User: How does this starting minibinder sit on its target, a bacterial Activator of Hsp90 ATPase homologue 1/2-like C-terminal domain-containing protein?

Starting design: MVLAELEYKGGKLEIYENDNGNKYGMYLSKDGKYYFFKITVISDDEVEVEFLDDPDDEEQAKLVEELIELIIEYMLQ

Target: MASTGNDKGAPVATAMMMIRRPVADVFAAFVDPAITTKFWFSRGSARLQPGGTAQWFWDTYGVSATVNVLDFEPGARLRIEWGDPGAMTFVEWTFTALSPDRTFVRVVESGFRGDDKAVVARALDSTGGFNLLLAGAKAWLEHGIELALVPDHVPEDARHLV

This is the structural model for those sequences.
């Protein structure tokens, strides 16, 4: 159990996608900002490494997150904690090779804190965000297309509508 | 932790150790392709290196064999 002691039974965010690429390629896409920035955050300070720390930036939203790597198993599993110090949550990817060119990715975020309404809202928001980035990852890895799903999700001039 | 960084054929081979003591190799080719290896230390003079994918063709298979040799040479020095 990788959650904090007060989040048992709390909602989690879950997203999944089959990507038609070898497991090594899909794993690398979440480790290397040169690839991840094609579909998710806009800048990363460093490649993820076992036990390492990085900073991820969503420049179009003016936000960032500290990322600490908790588990790093190439082609199989990646686990981080992320956010602001003292308020981090956990994100775990699992990668399963269904065949040499087909990878099933599952992403789970857990450890949301706050009252019941805040926890549910955060889990719903993250579920949406992870599904967008997985769709973007599929487009980029399979077709070399940058869909800009994350920055176009709620552009600045549409934020009053949400 | 990064244990070693080696340049080979225009790419970069890195050898890592996880927090649980397991060791891995990661090669990023000049063309942007990642190659991952699991490294198992059997004894002071024996290591096993496993490529964590299937080679696409003979050229890639040869590169994988060369990278395995580089990893073994580093681990046994």
């Amino acid at each position: 159990m990788a959650s904090t002691g007060n989040d048992k039974g709390a909602p989690v965010a879950t997203a999944m996608m089959m990507i038609r690429r070898p497991v090594a390629d899909v794993f690398a896409a979440f480790v290397d900002p040169a690839i991840t920035t094609k579909f998710w955050f806009s800048r990363g300070s460093a490649r993820l490494q076992p036990g390492g720390t990085a900073q991820w930036f969503w420049d179009t939203y003016g936000v960032s997150a500290t990322v600490n790597v908790l588990d790093f198993e190439p082609g199989a599993r990646l686990r981080i904690e992320w956010g602001d110090p003292g308020a981090m949550t956990f994100v775990e990817w699992t990668f399963t090779a269904l065949s040499p060119d087909r990878t099933f990715v599952r992403v789970v975020e857990s450890g949301f804190r706050g009252d019941d309404k805040a926890v549910v809202a955060r889990a719903l928001d993250s579920t949406g965000g992870f599904n967008l980035l997985l769709a973007g990852a599929k487009a980029w890895l399979e077709h070399g297309i940058e869909l800009a799903l994350v920055p176009d999700h709620v552009p600045e001039d549409a934020r009053h509508l949400v | 932790m990064v244990l070693a960084e080696l340049e080979y054929k225009g790419g970069k081979l890195e050898i890592y150790e996880n927090d649980n003591g397991n060791k891995y190799g990661m090669y990023l080719s000049k063309d942007g392709k990642y190659y991952f290896f699991k490294i198992t230390v059997i004894s002071d003079d024996e290591v096993e290196v496993e490529f964590l994918d299937d080679p696409d063709d003979e050229e890639q298979a040869k590169l994988v064999e060369e990278l395995i040799e580089l990893i073994i040479e580093y681990m046994l020095q």

Reply: The 77-residue binder lays its strands across a patch of helix, strand and loop. Binder E14 forms a salt bridge with target R47, and binder K33 with target D25. Binder Y16 and N18 rest on target P50, and binder Y24 on target P74, while binder Y34 and F36 cover the area around target A28.

All the structures and binding effects described here are computed predictions, not laboratory measurements.

User: What does N18Y do?

Reply: Binder N18 lies against target P50 and hydrogen-bonds to the backbone of target F72. The mutant is predicted to bind far worse. The model cannot place it with confidence, so its contacts are unknown. Tyrosine may be too bulky for a spot where a small amide reaches the backbone.

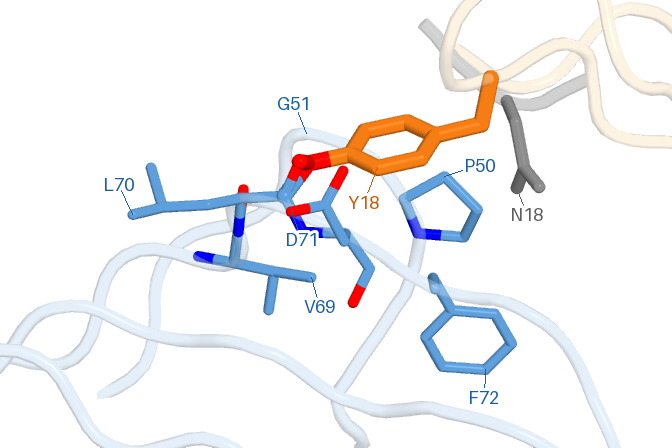
Binder swap N18Y near target P50 and F72, with the old side chain gray, the new one orange and target residues blue. Throughout, dashed lines are the polar contacts of just the one model drawn; the text goes by what most predictions agree on, which may be fewer bonds.

User: What about D19N with N22Q?

Reply: Binder D19, in a loop, only grazes target L70, and N22, on binder strand 3, has no lasting contact. This mutant is more likely to bind, by the model, and becomes the working design. N19 hydrogen-bonds to the backbone of target L70, while Q22 stays unengaged. That bond may explain the gain, but neither swap is tested alone.

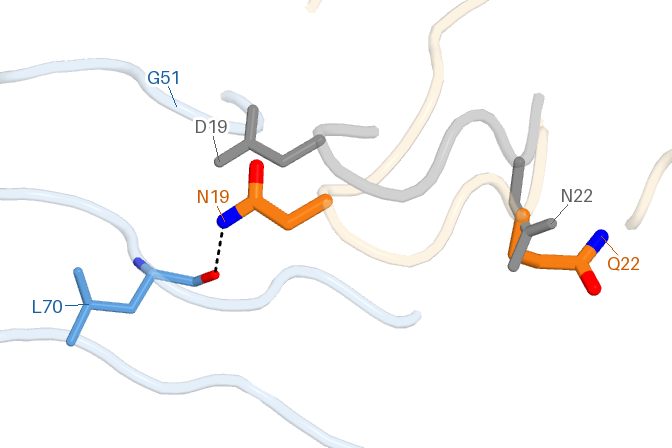
Binder swaps D19N and N22Q, with target G51 and L70.

User: And N18S together with N20R?

Reply: Binder N18 now touches target F72 as well as bonding to its backbone, and binder loop residue N20 has no steady partner. Predicted binding is worse, so the pair is dropped. S18 hydrogen-bonds to target E73 instead, and R20 forms a salt bridge with E73 but sits near the positive target R77. Binder E14 also loses target R47. Either swap could be responsible.

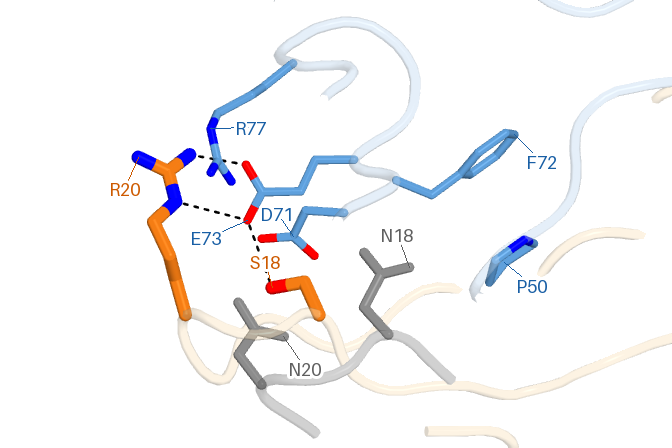
Binder swaps N18S and N20R beside target F72, E73 and R77.

User: How does N19E fare?

Reply: Binder N19 bonds to the backbone of target L70. With glutamate, predicted binding is about the same, and N19 stays. E19 bonds to the backbone of target G51 but approaches the negative target D71, so gains and losses may cancel.

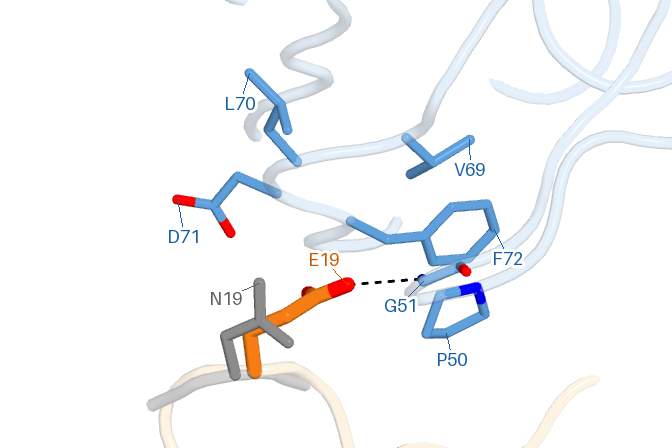
Binder swap N19E with target G51, L70 and D71.

User: What does N20R do alone?

Reply: Binder N20 holds nothing steadily. The mutant is about as likely to bind, by the model, and is not kept. R20 again pairs with target E73 near target R77, whose repulsion may offset the salt bridge.

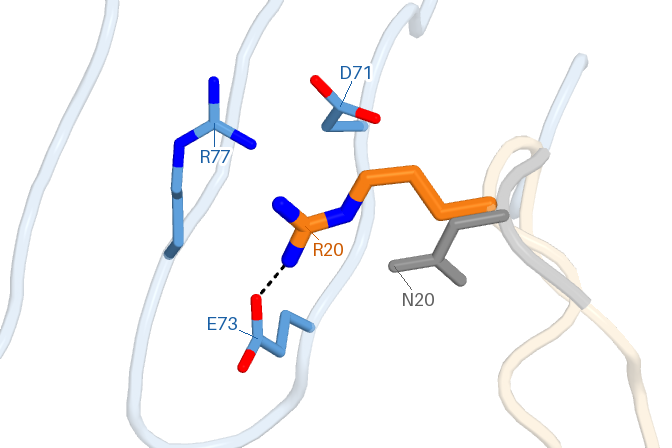
Binder swap N20R with target D71, E73 and R77.

User: What happens with E14I?

Reply: E14, on binder strand 2, makes the salt bridge to target R47. The model makes this mutant far less likely to bind. I14 merely brushes target Q49. Isoleucine cannot answer arginine's charge, which suggests that the pairing is an important anchor.

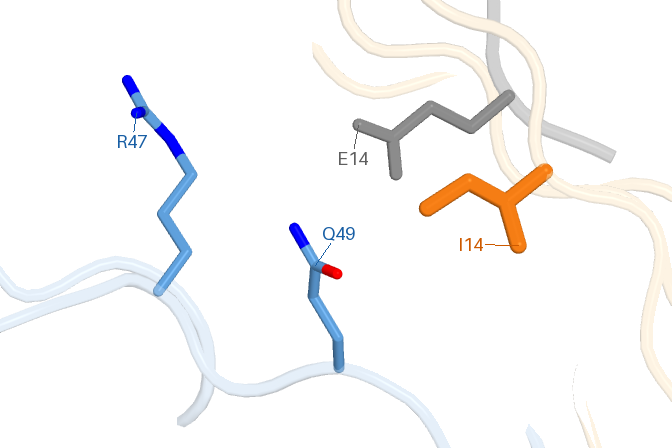
Binder swap E14I beside target R47 and Q49.

User: And N18S by itself?

Reply: Binder N18 rests on target F72 and bonds to its backbone. The serine version is predicted to bind worse. S18 hardly reaches target F72 or E73, probably being too short to keep the bond. Since N20R alone is neutral, N18S likely explains their joint result.

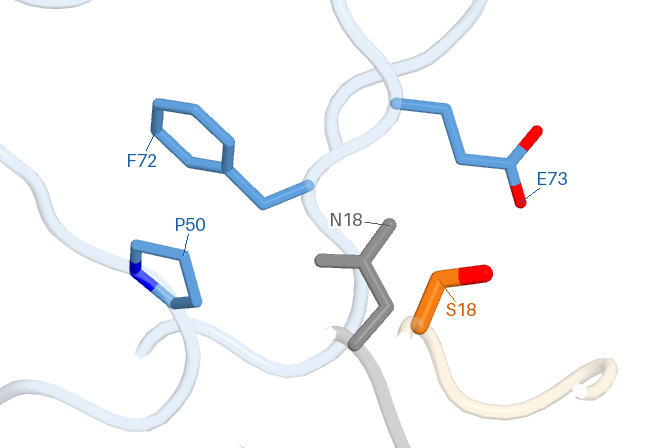
Binder swap N18S with target P50, F72 and E73.

User: What about D54N?

Reply: Binder D54 sits in a loop, just skimming target P100. Predicted binding is essentially unchanged, and D54 stays. N54 has no lasting contact, so this charge seems to matter little.

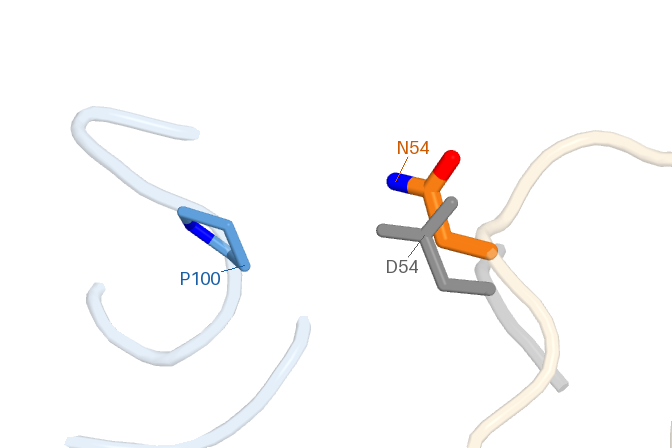
Binder swap D54N near target P100.

User: How does Y24N turn out?

Reply: Y24, on binder strand 3, lies against target E73 and P74. The mutant is predicted to bind better, so Y24N joins D19N and N22Q in the working design. N24 still touches target P74 and adds a hydrogen bond to the backbone of target F72. Binder L52 also settles onto target V23 and A24. The smaller amide plausibly allows a closer fit while satisfying a backbone group.

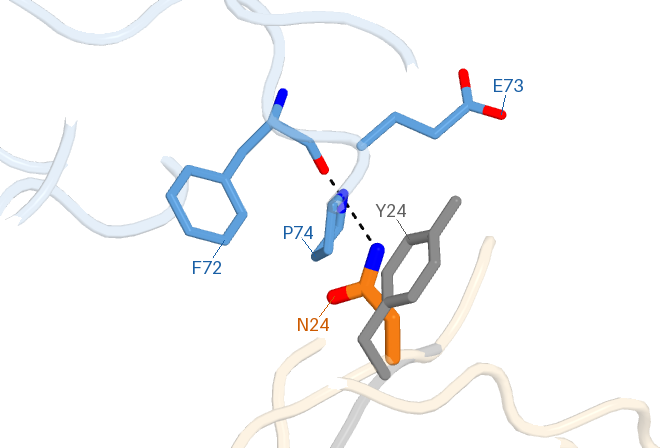
Binder swap Y24N with target F72, E73 and P74.

User: What does F36S do?

Reply: F36, on binder strand 4, nestles among target A24, F27, A28 and P74. By the model, the mutant is less likely to bind. S36 keeps only target P74, and binder N24 loses its backbone bond. A small polar side chain probably leaves this hydrophobic patch poorly covered.

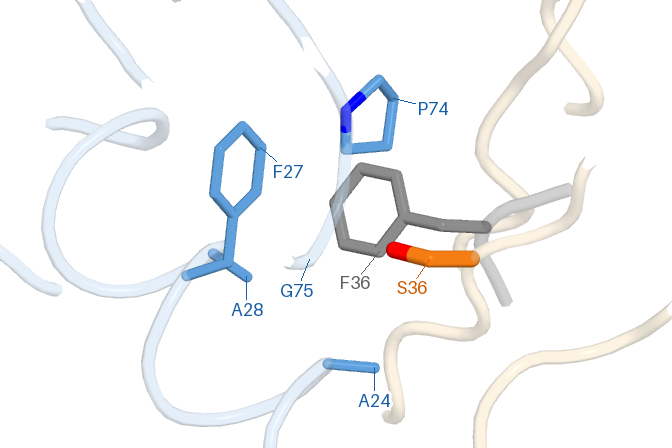
Binder swap F36S among target A24, F27, A28 and P74.

User: And V2H combined with N24L?

Reply: V2, on binder strand 1, touches target Q49, while binder N24 bonds to target F72 and meets P74. Together the swaps give worse predicted binding. H2 has no steady contact, and L24 rests on target F72 and P74 without the hydrogen bond, which a leucine side chain cannot make. Either loss could account for the result.

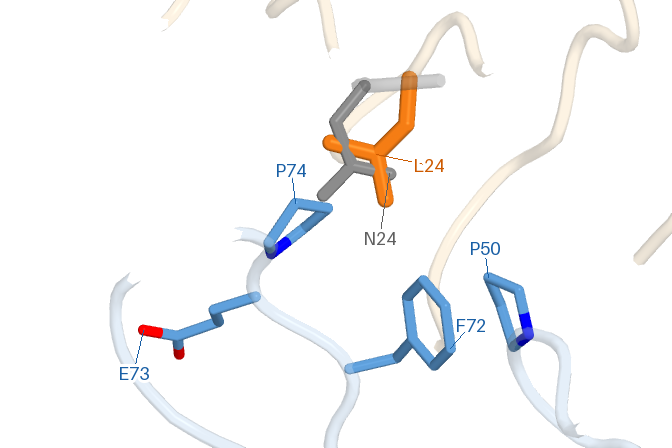
Binder swap N24L with target P50, F72, E73 and P74.

User: What about Y16W with L28V?

Reply: Y16, on binder strand 2, lies across target Q49, P50 and F72, whereas L28, on binder strand 3, has no regular partner. This mutant is predicted to bind far worse. W16 trades target Q49 for P74 and bonds to the backbone of target F72, as binder N24 loses its own bond there. The larger ring may displace its neighbours. V28 remains out of contact, though it could alter the binder's own packing.

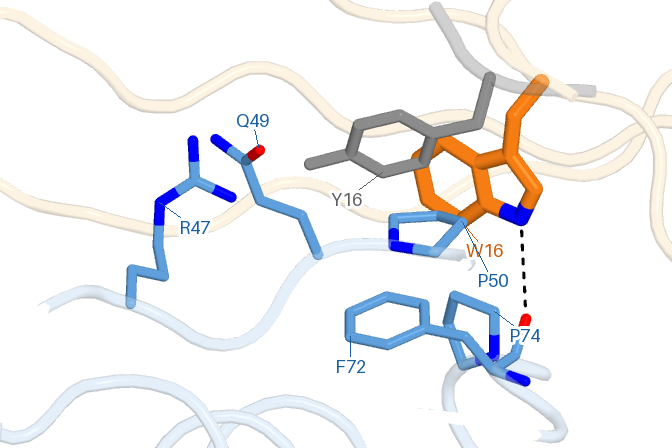
Binder swap Y16W with target Q49, P50, F72 and P74.

User: How does N19E behave in the current working design?

Reply: Here binder N19 only brushes target L70. The likelihood of binding hardly moves, by the model, and N19 remains. E19 finds no steady partner. Glutamate is tolerated in both settings, so simple loss of negative charge seems a poor explanation for the earlier gain with D19N and N22Q.

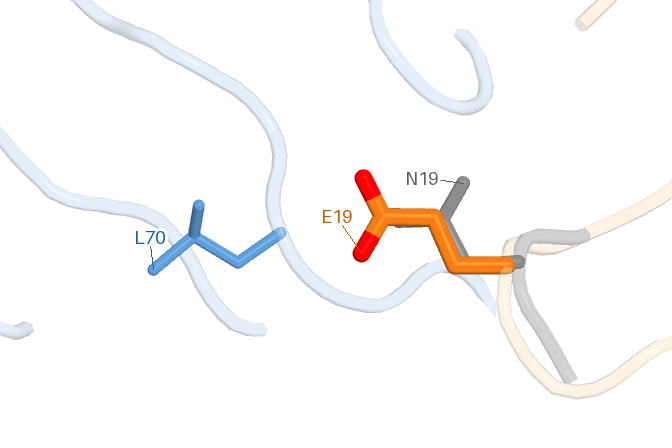
Binder swap N19E near target L70.

User: What happens with D53N?

Reply: Binder loop residue D53 hydrogen-bonds to the backbone of target A24. The model finds the mutant more likely to bind, and the swap enters the working design. N53 only grazes target A24, so the contacts do not explain the gain.

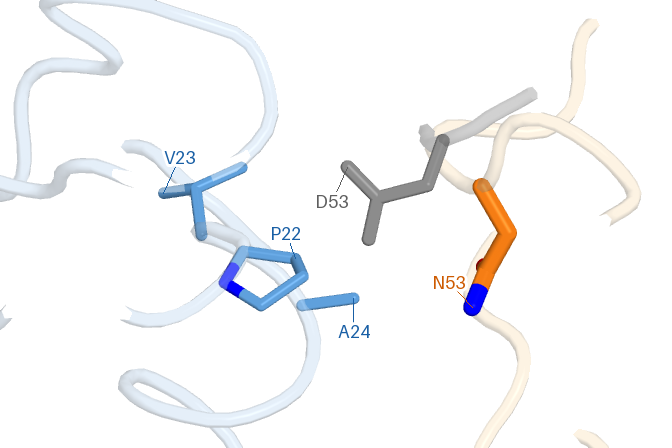
Binder swap D53N beside target P22, V23 and A24.

User: And N20R with N24Y?

Reply: Binder N20 lightly touches target E73, and binder N24 bonds to the backbone of target F72 and rests on P74. Predicted binding is far worse. R20 pairs with target D71, still near target R77. Y24 returns to target E73 and P74 without the backbone bond, and binder L52 leaves target V23 and A24. The earlier single swaps point toward N24Y, though the combination may add to the damage.

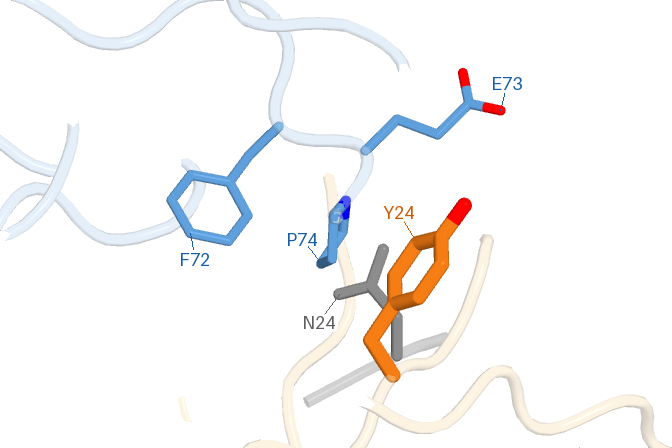
Binder swap N24Y with target F72, E73 and P74.

User: What does Y16W do alone?

Reply: Binder Y16 spans target Q49, P50 and F72. The mutant is less likely to bind, by the model. W16 again shifts from target Q49 toward P74, binder N18 loses target P50, and binder N24 loses its bond to target F72. Tryptophan thus seems to crowd this cluster. The drop is smaller than with L28V included, but the working design also differs by D53N.

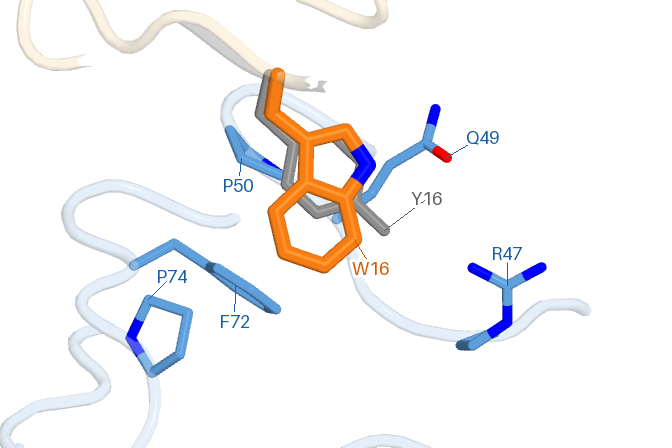
Binder swap Y16W among target Q49, P50, F72 and P74.

User: Which design comes out best overall?

Reply: The one carrying D19N, N22Q, Y24N and D53N, which is predicted to bind far better than the start, with a confidently modelled interface.

Final design: MVLAELEYKGGKLEIYENNNGQKNGMYLSKDGKYYFFKITVISDDEVEVEFLNDPDDEEQAKLVEELIELIIEYMLQ

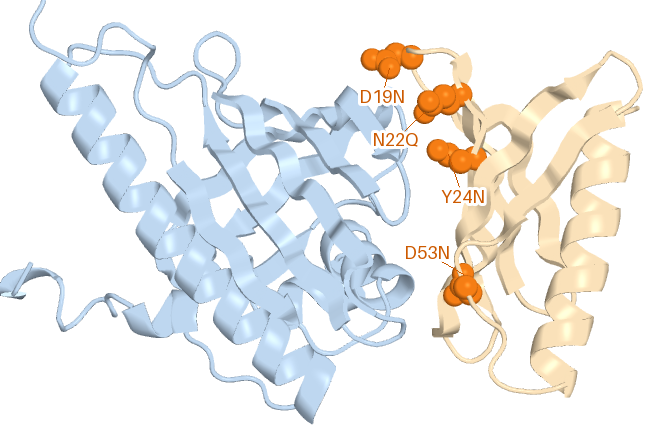
The whole final complex, with the target pale blue, the binder pale orange and side chains that differ from the start as orange spheres.

User: What does this target want from a binder?

Reply: The predictions favor asparagines at binder positions 18 and 24, both hydrogen-bonding to the backbone of target F72, and an acid at binder 14 facing target R47. Around these, they favor tyrosine at binder 16 over target Q49, P50 and F72, and phenylalanine at binder 36 on the hydrophobic patch by target F27. Binder Y34 bonds to target D32 and R47, and binder L52 covers target V23 and A24, though neither is varied. Asparagine is preferred to aspartate at binder 53, for unclear reasons.

They disfavor tyrosine or serine at binder 18, tyrosine and possibly leucine at 24, tryptophan at 16, serine at 36 and a hydrophobic replacement for the acid at 14. An added salt bridge from binder 20, close to target R77, brings no predicted benefit.